The target is the RNA-binding protein KhpA from Armatimonadota.

Target sequence: MSAEPTSPNEDPVAGLLLCIVRGIVDQPDRVELRSIDHGSETSYEVAVAQEDLGKVIGRQGRVANALRQAARAAAMPTRRRVQVEIVS

Starting nanobody, numbered sequentially along the chain: DVQLQASGGGSVQAGGSLRLSCVASQNILRNSVVGWYRQVPGSQRERVALILGGVTKYAGSVEGRFTISRDNAKNSIYLQMNNLKPEDSAVYYCRATGLRSYWGQGTQVTVSS

The predicted pose of the binder on its target:
């Protein structure tokens, strides 16, 4: 397994997650993304400022779940499983 | 390899104006969070202004006095600074953040009372 930064031009899921999260938060310049490729699965870790964490999780986790659904939809052409974790 | 070059600093008296420019060596600004930051010796770098798409955000201390703008055709970001105060004296840095962050070298602004 390897973990390397990926370009948004070559990873449409990463591009989508960054676009959505930066549109929600108050400090978009503190949003960072890491991805780890586990073969048939890719894990995305989206880091935000601590003050923005609640906005990205949402009430009862509903925003985070919508982000996961959007990521899965964007990953459908590649047929990869994706996981998304929001951290601060 | 992406480089940002900031310029336009200088010395002015309080109440004066300066315009900072930051030129990117490649066309990276369209899809990035772009902004200006400043730092005085002994302090951490402070966010001054950001632009993402058509949305701008400013630090409270500069709102109404500073204007960030972008010219994608020239790969350039600007900061118009009006009604300058001695508290605005700092080294100003531009930054572009996509998947990676790129920083300019900085340009000194000195405001005399």
């Amino acid at each position: 397994m390897s973990a390397e930064p990926t370009s948004p031009n070559e990873d449409p899921v990463a591009g989508l997650l960054l676009c959505i999260v930066r549109g929600i938060v108050d400090q978009p310049d503190r949003v960072e993304l890491r991805s780890i490729d586990h073969g048939s699965e890719t894990s995305y870790e989206v880091a935000v400022a601590q003050e923005d964490l609640g906005k990205v999780i949402g009430r009862q986790g509903r925003v985070a779940n919508a982000l996961r659904q959007a990521a899965r939809a964007a990953a459908m052409p590649t047929r990869r499983r994706v996981q998304v974790e929001i951290v601060s | 390899d992406v480089q940002l070059q900031a310029s336009g600093g200088g010395s002015v008296q309080a109440g004066g104006s300066l315009r900072l420019s930051c030129v990117a060596s490649q066309n990276i600004l369209r899809n990035s969070v772009v902004g200006w930051y400043r730092q005085v010796p002994g302090s951490q770098r402070e966010r001054v202004a950001l632009i993402l798409g058509g949305v701008t955000k400013y630090a409270g201390s500069v709102e109404g006095r500073f204007t960030i703008s972008r010219d994608n055709a020239k790969n350039s970001i600007y900061l118009q600074m009006n009604n300058l105060k001695p508290e605005d004296s700092a080294v100003y840095y531009c930054r572009a953040t996509g998947l990676r962050s790129y920083w300019g070298q900085g340009t000194q602004v000195t405001v005399s009372s």

Every structure and binding outcome here is a computational prediction, and none comes from an experiment.

## Candidate 1: L50Y + R95W

What happens when two binder positions turn aromatic? L50 in CDR2 rests against the target's P28 and D29, while R95 in CDR3 forms a salt bridge with D29 and a hydrogen bond to its backbone.

Predicted binding is weaker, and the starting design stays. No reliable complex emerges. Crowding at position 50 or the loss of arginine's polar contacts could be responsible.

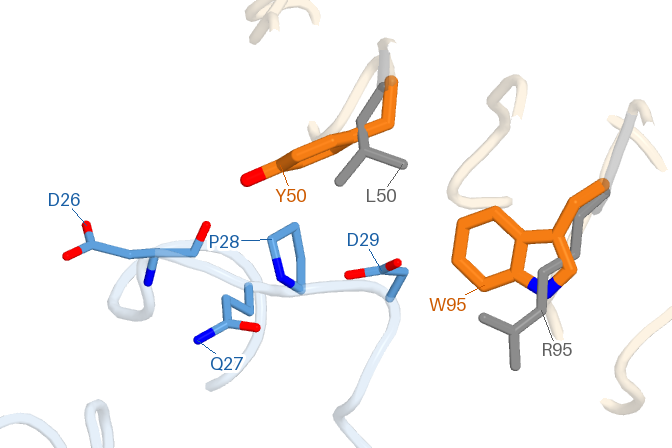
L50Y + R95W overlaid on the earlier pose near target D26 to D29, with old side chains gray, new ones orange and target residues blue. Only one of the repeated predictions is pictured each time, with dashes for its possible hydrogen bonds; some don't hold up in repeat predictions, and the text doesn't count them.

## Candidate 2: V33T + L50Y

How does the tyrosine fare beside a threonine? The binder's V33, in CDR1, touches target R22, P28 and D29, sharing P28 and D29 with L50.

Again predicted binding is weaker, with no dependable pose. Both mutations add a hydroxyl to a nonpolar cluster, which may suit the proline ring poorly, but their effects cannot be separated.

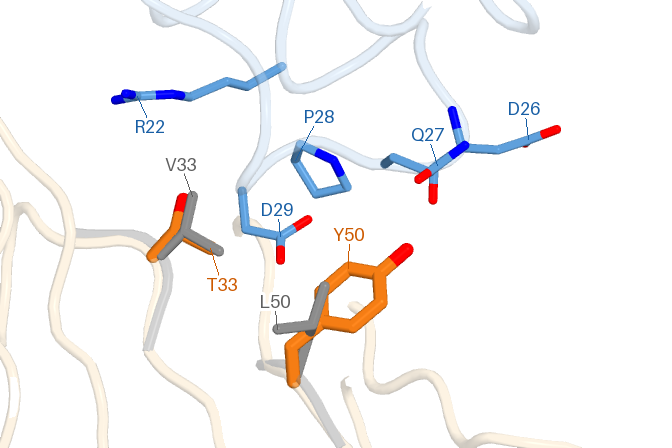
V33T + L50Y overlaid on the earlier pose, with target R22 and D26 to D29.

## Candidate 3: G98F

What does a phenyl ring do in place of a CDR3 glycine? The binder's G98 hydrogen-bonds to target R22 through its backbone.

The candidate has weaker predicted binding and is dropped. Its placement on the target is uncertain, so contacts cannot explain the result in this sequence background.

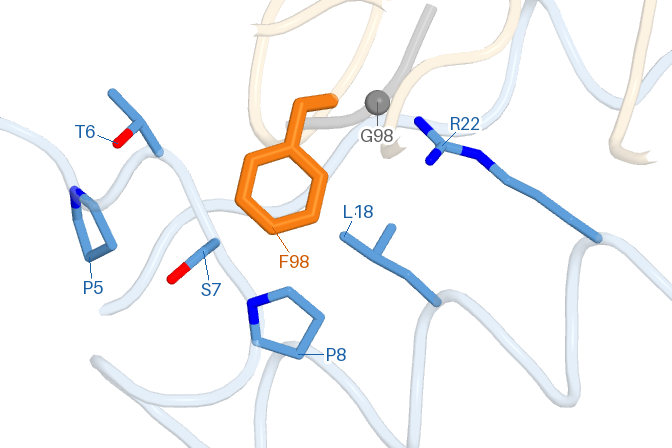
G98F with target P5 to P8, L18 and R22.

## Candidate 4: V33Y + L99Q

Can two aliphatic residues give way to more polar ones? The binder's V33 meets target R22, P28 and D29, and L99 in CDR3 lies against target T6, S7, P8 and L18.

Predicted binding weakens, and the start remains the best design so far. There is no trustworthy pose to inspect. Tyrosine may be too bulky, glutamine too polar, or both.

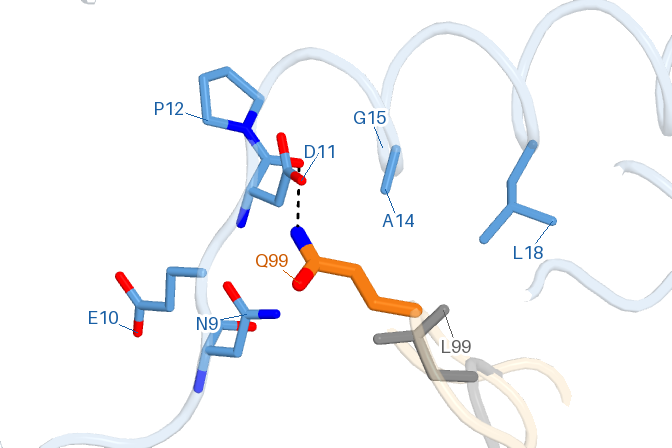
L99Q with target N9 to P12, A14, G15 and L18.

## Candidate 5: L50I

Does it matter where a side chain branches? This mutation swaps the binder's L50, which touches target P28 and D29, for its isomer.

Predicted binding is stronger, and L50I is carried forward. I50 touches the same residues. Elsewhere, binder L99 reaches target A14, and binder R95 loses its salt bridge to D29. A subtly better fit is plausible, though the contacts offer no clear cause.

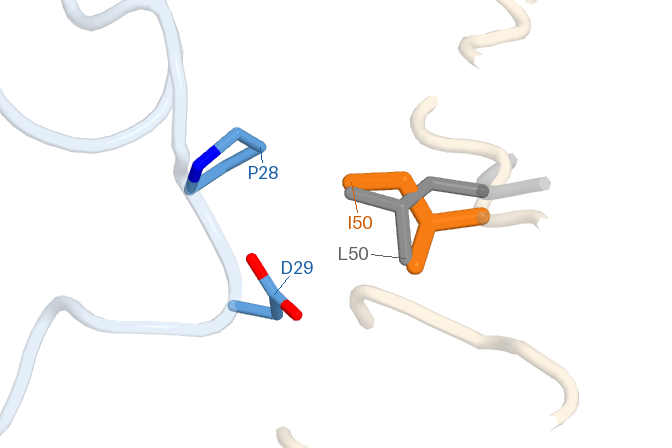
L50I with target P28 and D29.

## Candidate 6: V33L

What does an extra carbon do at binder position 33? The valine there sits against target R22, P28 and D29, a patch it shares with I50.

Predicted binding is essentially unchanged, so valine stays. The leucine keeps P28 and D29 but misses R22, and the binder's framework R47 loses a hydrogen bond to target Q27. Leucine seems tolerated here without adding anything.

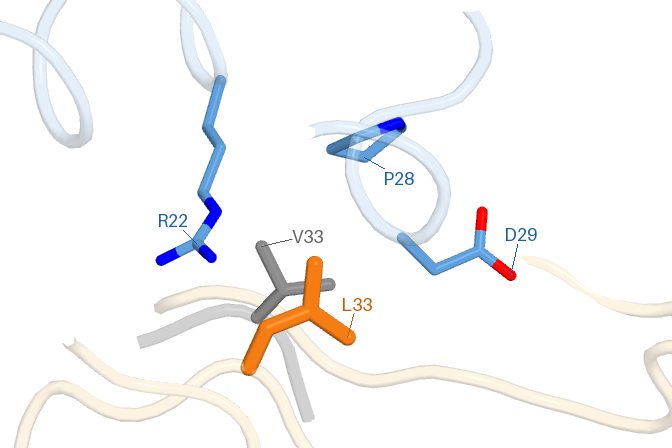
V33L with target R22, P28 and D29.

## Candidate 7: R95V

Can a small nonpolar residue stand in for the binder's R95? In the best design so far, this arginine hydrogen-bonds to the backbone of target D29.

Predicted binding is far weaker, and the mutation is discarded. The complex cannot be modelled reliably. Valine has no side-chain donor, reach or charge, any of which may matter beside an aspartate.

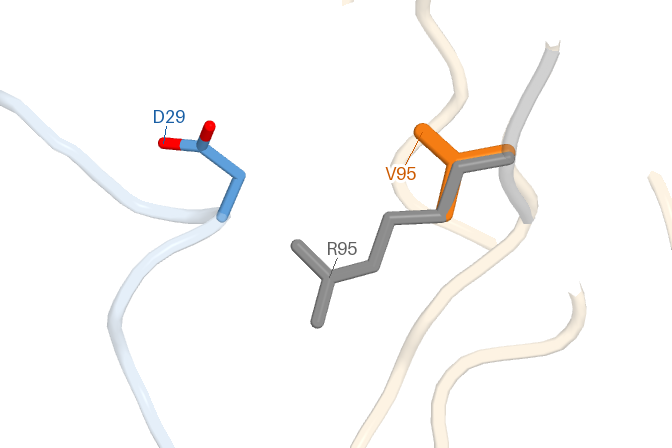
R95V overlaid on the earlier pose, with target D29.

## Candidate 8: R95Y

What about a larger replacement that can donate a hydrogen bond? Tyrosine now takes over from binder R95, the partner of the target's D29 backbone.

This too gives far weaker predicted binding, with no convincing pose, and arginine is kept. Size and a donor are apparently not enough. The site probably favors a flexible chain with a positively charged tip.

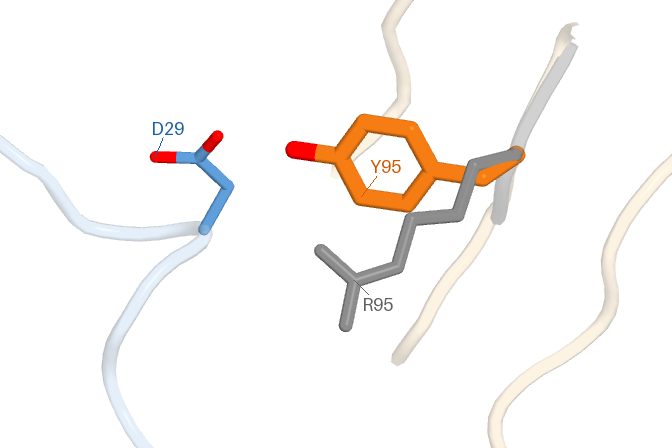
R95Y overlaid on the earlier pose, with target D29.

## Candidate 9: K57R + R100L

How do changes to two basic residues play out? The binder's K57, in CDR2, hydrogen-bonds to the backbone of target D26, and R100, in CDR3, touches target E4.

The pair makes predicted binding far weaker and is rejected. No pose can be trusted. R100L removes a positive charge near a glutamate, while K57R keeps the charge but changes its shape, and either could be the cause.

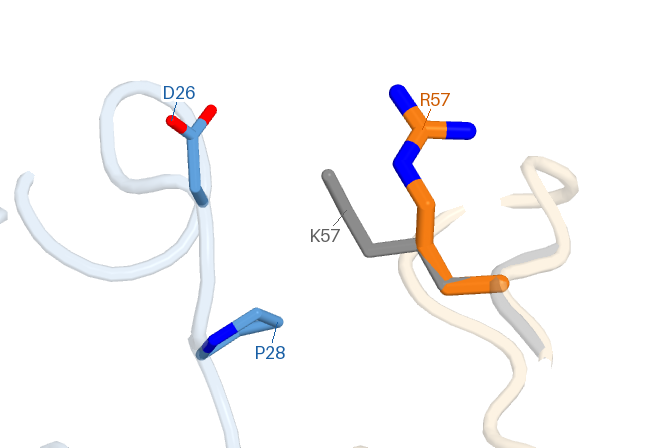
K57R overlaid on the earlier pose, with target D26 and P28.

## Candidate 10: N31Y + L52H

What do rings bring to CDR1 and CDR2? The binder's N31 makes no lasting contact with the target, whereas L52 lies against target R22 and P28.

Predicted binding strengthens, making this the best design so far. Y31 hydrogen-bonds to the backbone of target T6 and rests on S7 and P8, while H52 keeps the leucine's partners. The new hold on the target's N-terminal loop is a likely reason, although this candidate cannot divide the credit.

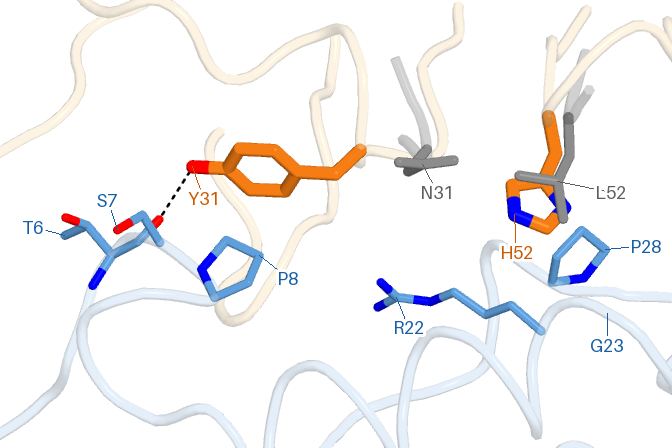
N31Y + L52H with target T6 to P8, R22, G23 and P28.

## Candidate 11: G98F

How does G98F behave in a binder that now carries Y31, I50 and H52? The glycine still offers a backbone hydrogen bond to target R22.

This time predicted binding is stronger, and F98 is kept. The backbone bond survives, and the ring spreads over target P5, T6, S7, P8 and L18. Binder L99 gives up S7 and A14 but gains a backbone hydrogen bond with the target's L33, and binder R95 moves a salt bridge from target E32 to D29.

The ring probably fills space between the target's loop and helix. Since the same mutation weakened predicted binding in candidate 3, its value appears to depend on the intervening changes, perhaps on Y31 steadying that loop.

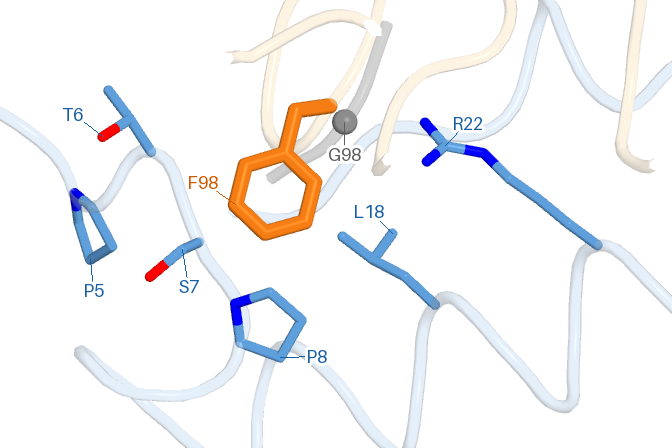
G98F with target P5 to P8, L18 and R22.

## Candidate 12: L99V

What follows from shortening the residue next to F98? The binder's L99 touches target P5, L18 and L33, and shares a backbone hydrogen bond with the last of these.

The result is stronger predicted binding, so V99 joins the design. It contacts target E4, P5 and L33, without the backbone bond. Binder F98 now reaches target G15, and Y31 hydrogen-bonds to the T6 backbone again, while R95 loses its D29 salt bridge. The smaller side chain may let both aromatic rings settle better.

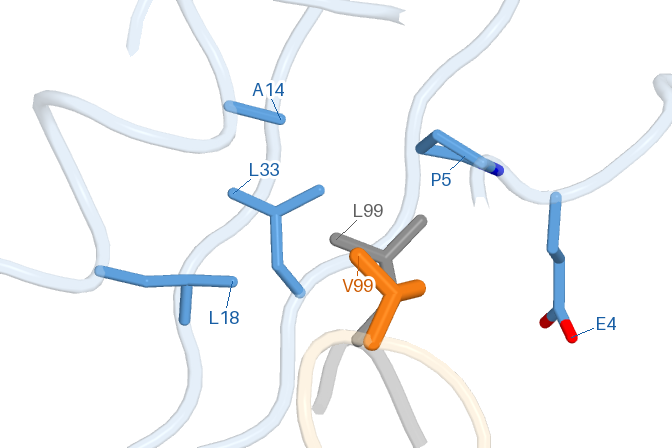
L99V with target E4, P5, A14, L18 and L33.

## Candidate 13: F98G

With V99 in place, what happens if binder position 98 returns to glycine? F98 covers target P5 to P8, G15 and L18, and its backbone bonds to R22.

Predicted binding becomes far weaker, and phenylalanine stays. Glycine keeps only the R22 bond. Binder V99 picks up target T6 and S7, but Y31 lets go of both. This suggests that the phenyl ring supplies packing of its own and also supports the tyrosine's contacts.

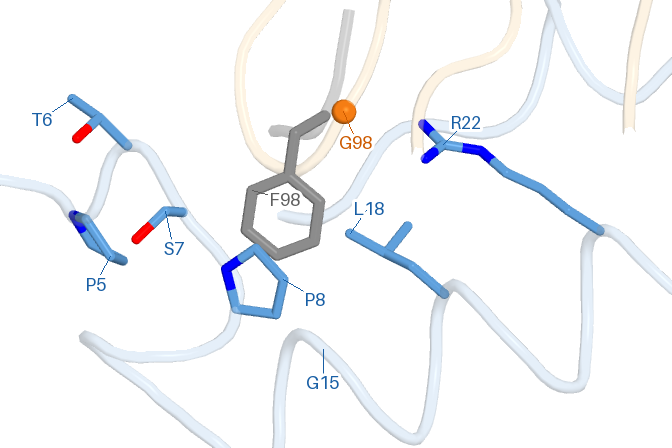
F98G with target P5 to P8, G15, L18 and R22.

## Candidate 14: Y102D

How much does a residue at the rim matter? The binder's Y102, in CDR3, only grazes target T6.

With aspartate there, predicted binding is weaker, and Y102 is retained. D102 makes no persistent target contact. So faint a lost contact explains little. The added negative charge may be unwelcome near an acidic surface, or tyrosine may help shape CDR3.

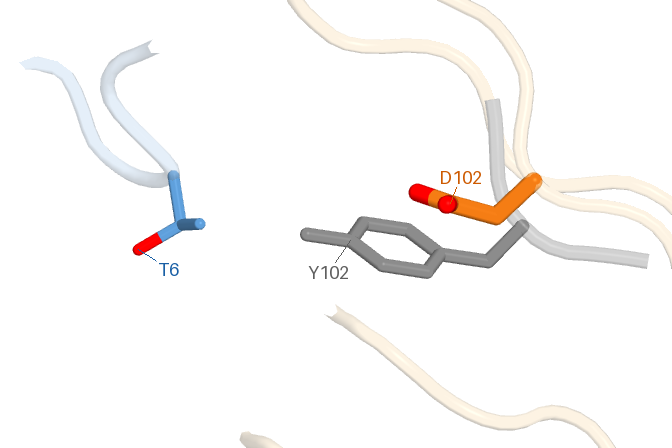
Y102D with target T6.

## Candidate 15: V33F

Does a phenyl ring suit binder position 33? The valine there still contacts target R22, P28 and D29.

Far weaker predicted binding rules this candidate out, and no credible pose is found. Because leucine was tolerated, the likely problem is the ring's bulk and rigidity. That would also fit candidate 4, which included V33Y.

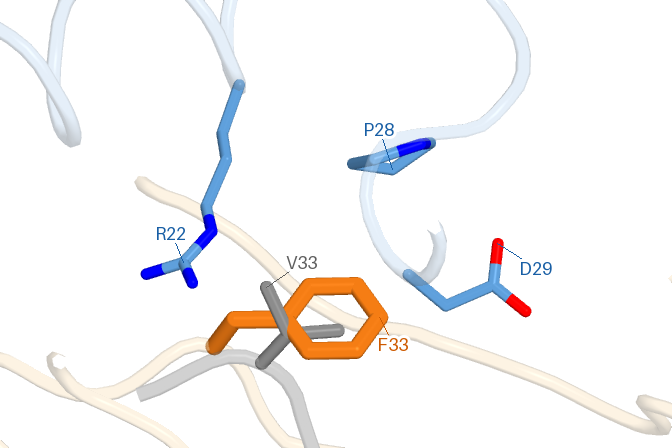
V33F with target R22, P28 and D29.

## Candidate 16: Y31L

Can an aliphatic side chain do the job of the binder's Y31? The tyrosine lies along target T6, S7 and P8 and hydrogen-bonds to the T6 backbone.

Predicted binding is weaker, so Y31 remains. L31 merely brushes P8, the hydrogen bond disappears, and the contacts of binder F98 and V99 shift. The tyrosine evidently contributes in its own right, probably through both its flat ring and its hydroxyl.

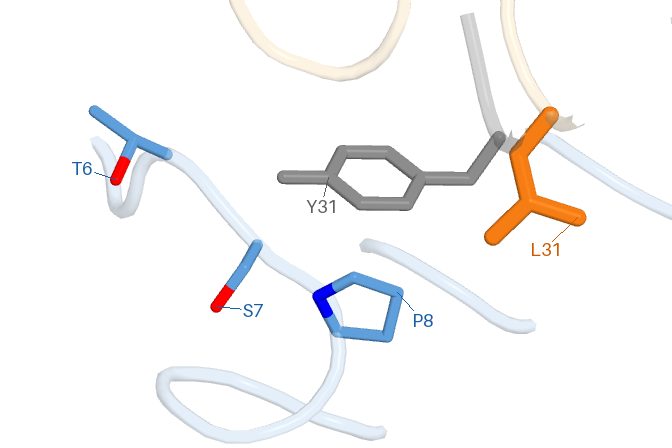
Y31L with target T6, S7 and P8.

## Candidate 17: V33L + I50L

What happens when binder positions 33 and 50 change together? V33 touches target R22, P28 and D29, and I50 also touches P28 and D29.

Together they give stronger predicted binding and become the best design so far. Both leucines keep their predecessors' partners. The binder's framework Y37 and R47 now press against D29, and H52 trades target P28 for C19.

Earlier, V33L alone made no real difference, and isoleucine outdid leucine at position 50. The two side chains may fit as a pair, though the rest of the binder has also changed since then.

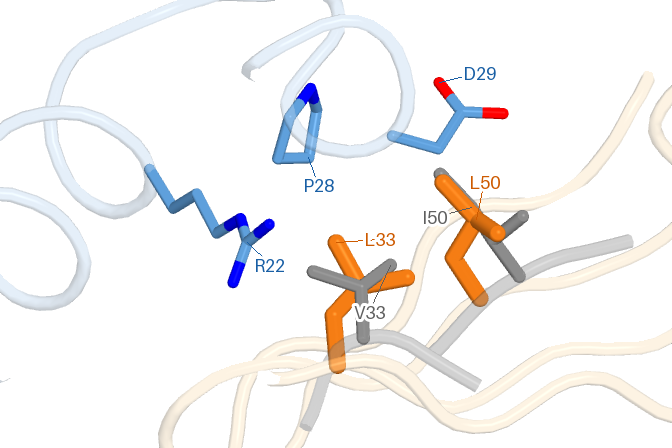
V33L + I50L with target R22, P28 and D29.

## Candidate 18: H52Y

How does a larger ring do at binder position 52? H52 sits against C19 and R22 on the target's helix.

Predicted binding weakens, and histidine is kept. Y52 touches R22 and P28 but not C19. Binder Y37 loses its packing against D29, R47 its hydrogen bond to Q27, and K57 its contact with P28. The larger ring may nudge the binder out of its fit around that patch.

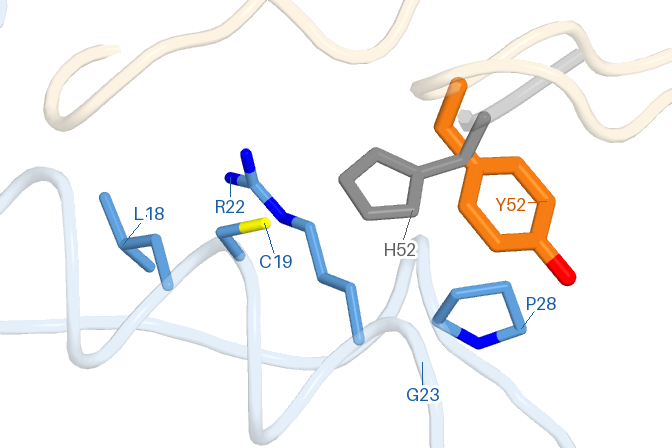
H52Y with target L18, C19, R22, G23 and P28.

## What the target wants from a binder

The best design overall is candidate 17, which differs from the start by N31Y + V33L + L52H + G98F + L99V, with leucine restored at position 50. Its predicted binding is far stronger than the start's, and its interface is modelled with confidence.

Final sequence: DVQLQASGGGSVQAGGSLRLSCVASQNILRYSLVGWYRQVPGSQRERVALIHGGVTKYAGSVEGRFTISRDNAKNSIYLQMNNLKPEDSAVYYCRATFVRSYWGQGTQVTVSS

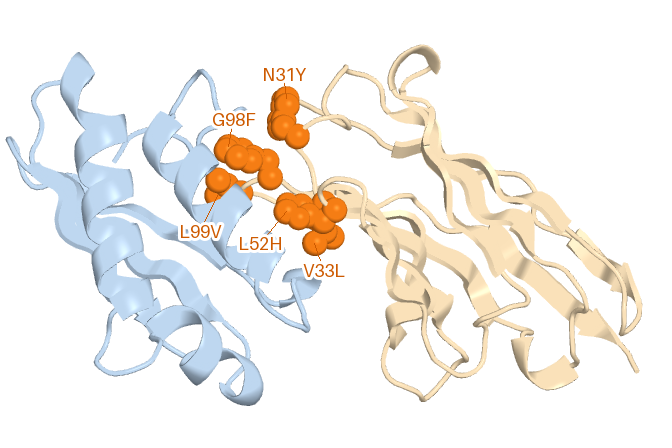
The whole final complex, with the target pale blue, the binder pale orange and side chains that differ from the start as orange spheres.

The predictions favor a binder that holds two patches. On the target's N-terminal loop and nearby helix, they favor aromatic side chains. Binder Y31 lies on S7 and P8 and bonds to the T6 backbone, while F98 covers P5 to P8, A14, G15 and L18 and bonds to R22 through its backbone. Beside them, a small nonpolar V99 meets target E4 and P5.

Around target R22, P28 and D29, the predictions favor medium aliphatic side chains at binder positions 33 and 50, best of all two leucines, and a compact residue such as histidine at 52. Target D29 also takes polar partners: binder R95 bonds to its backbone, Y37 adds a hydrogen bond, and R47 forms a salt bridge while also bonding to target Q27. Y37 and R47 were never varied, so their importance is inferred from contacts alone.

The predictions disfavor replacing R95, removing the rings at binder positions 31 or 98 once both are present, and placing phenylalanine at 33, tyrosine at 52 or aspartate at 102. Tyrosine at 33 or 50, V33T, L99Q, K57R and R100L are also suspect, but were tested only in pairs. As G98F shows, a mutation's predicted effect can reverse when the rest of the binder changes.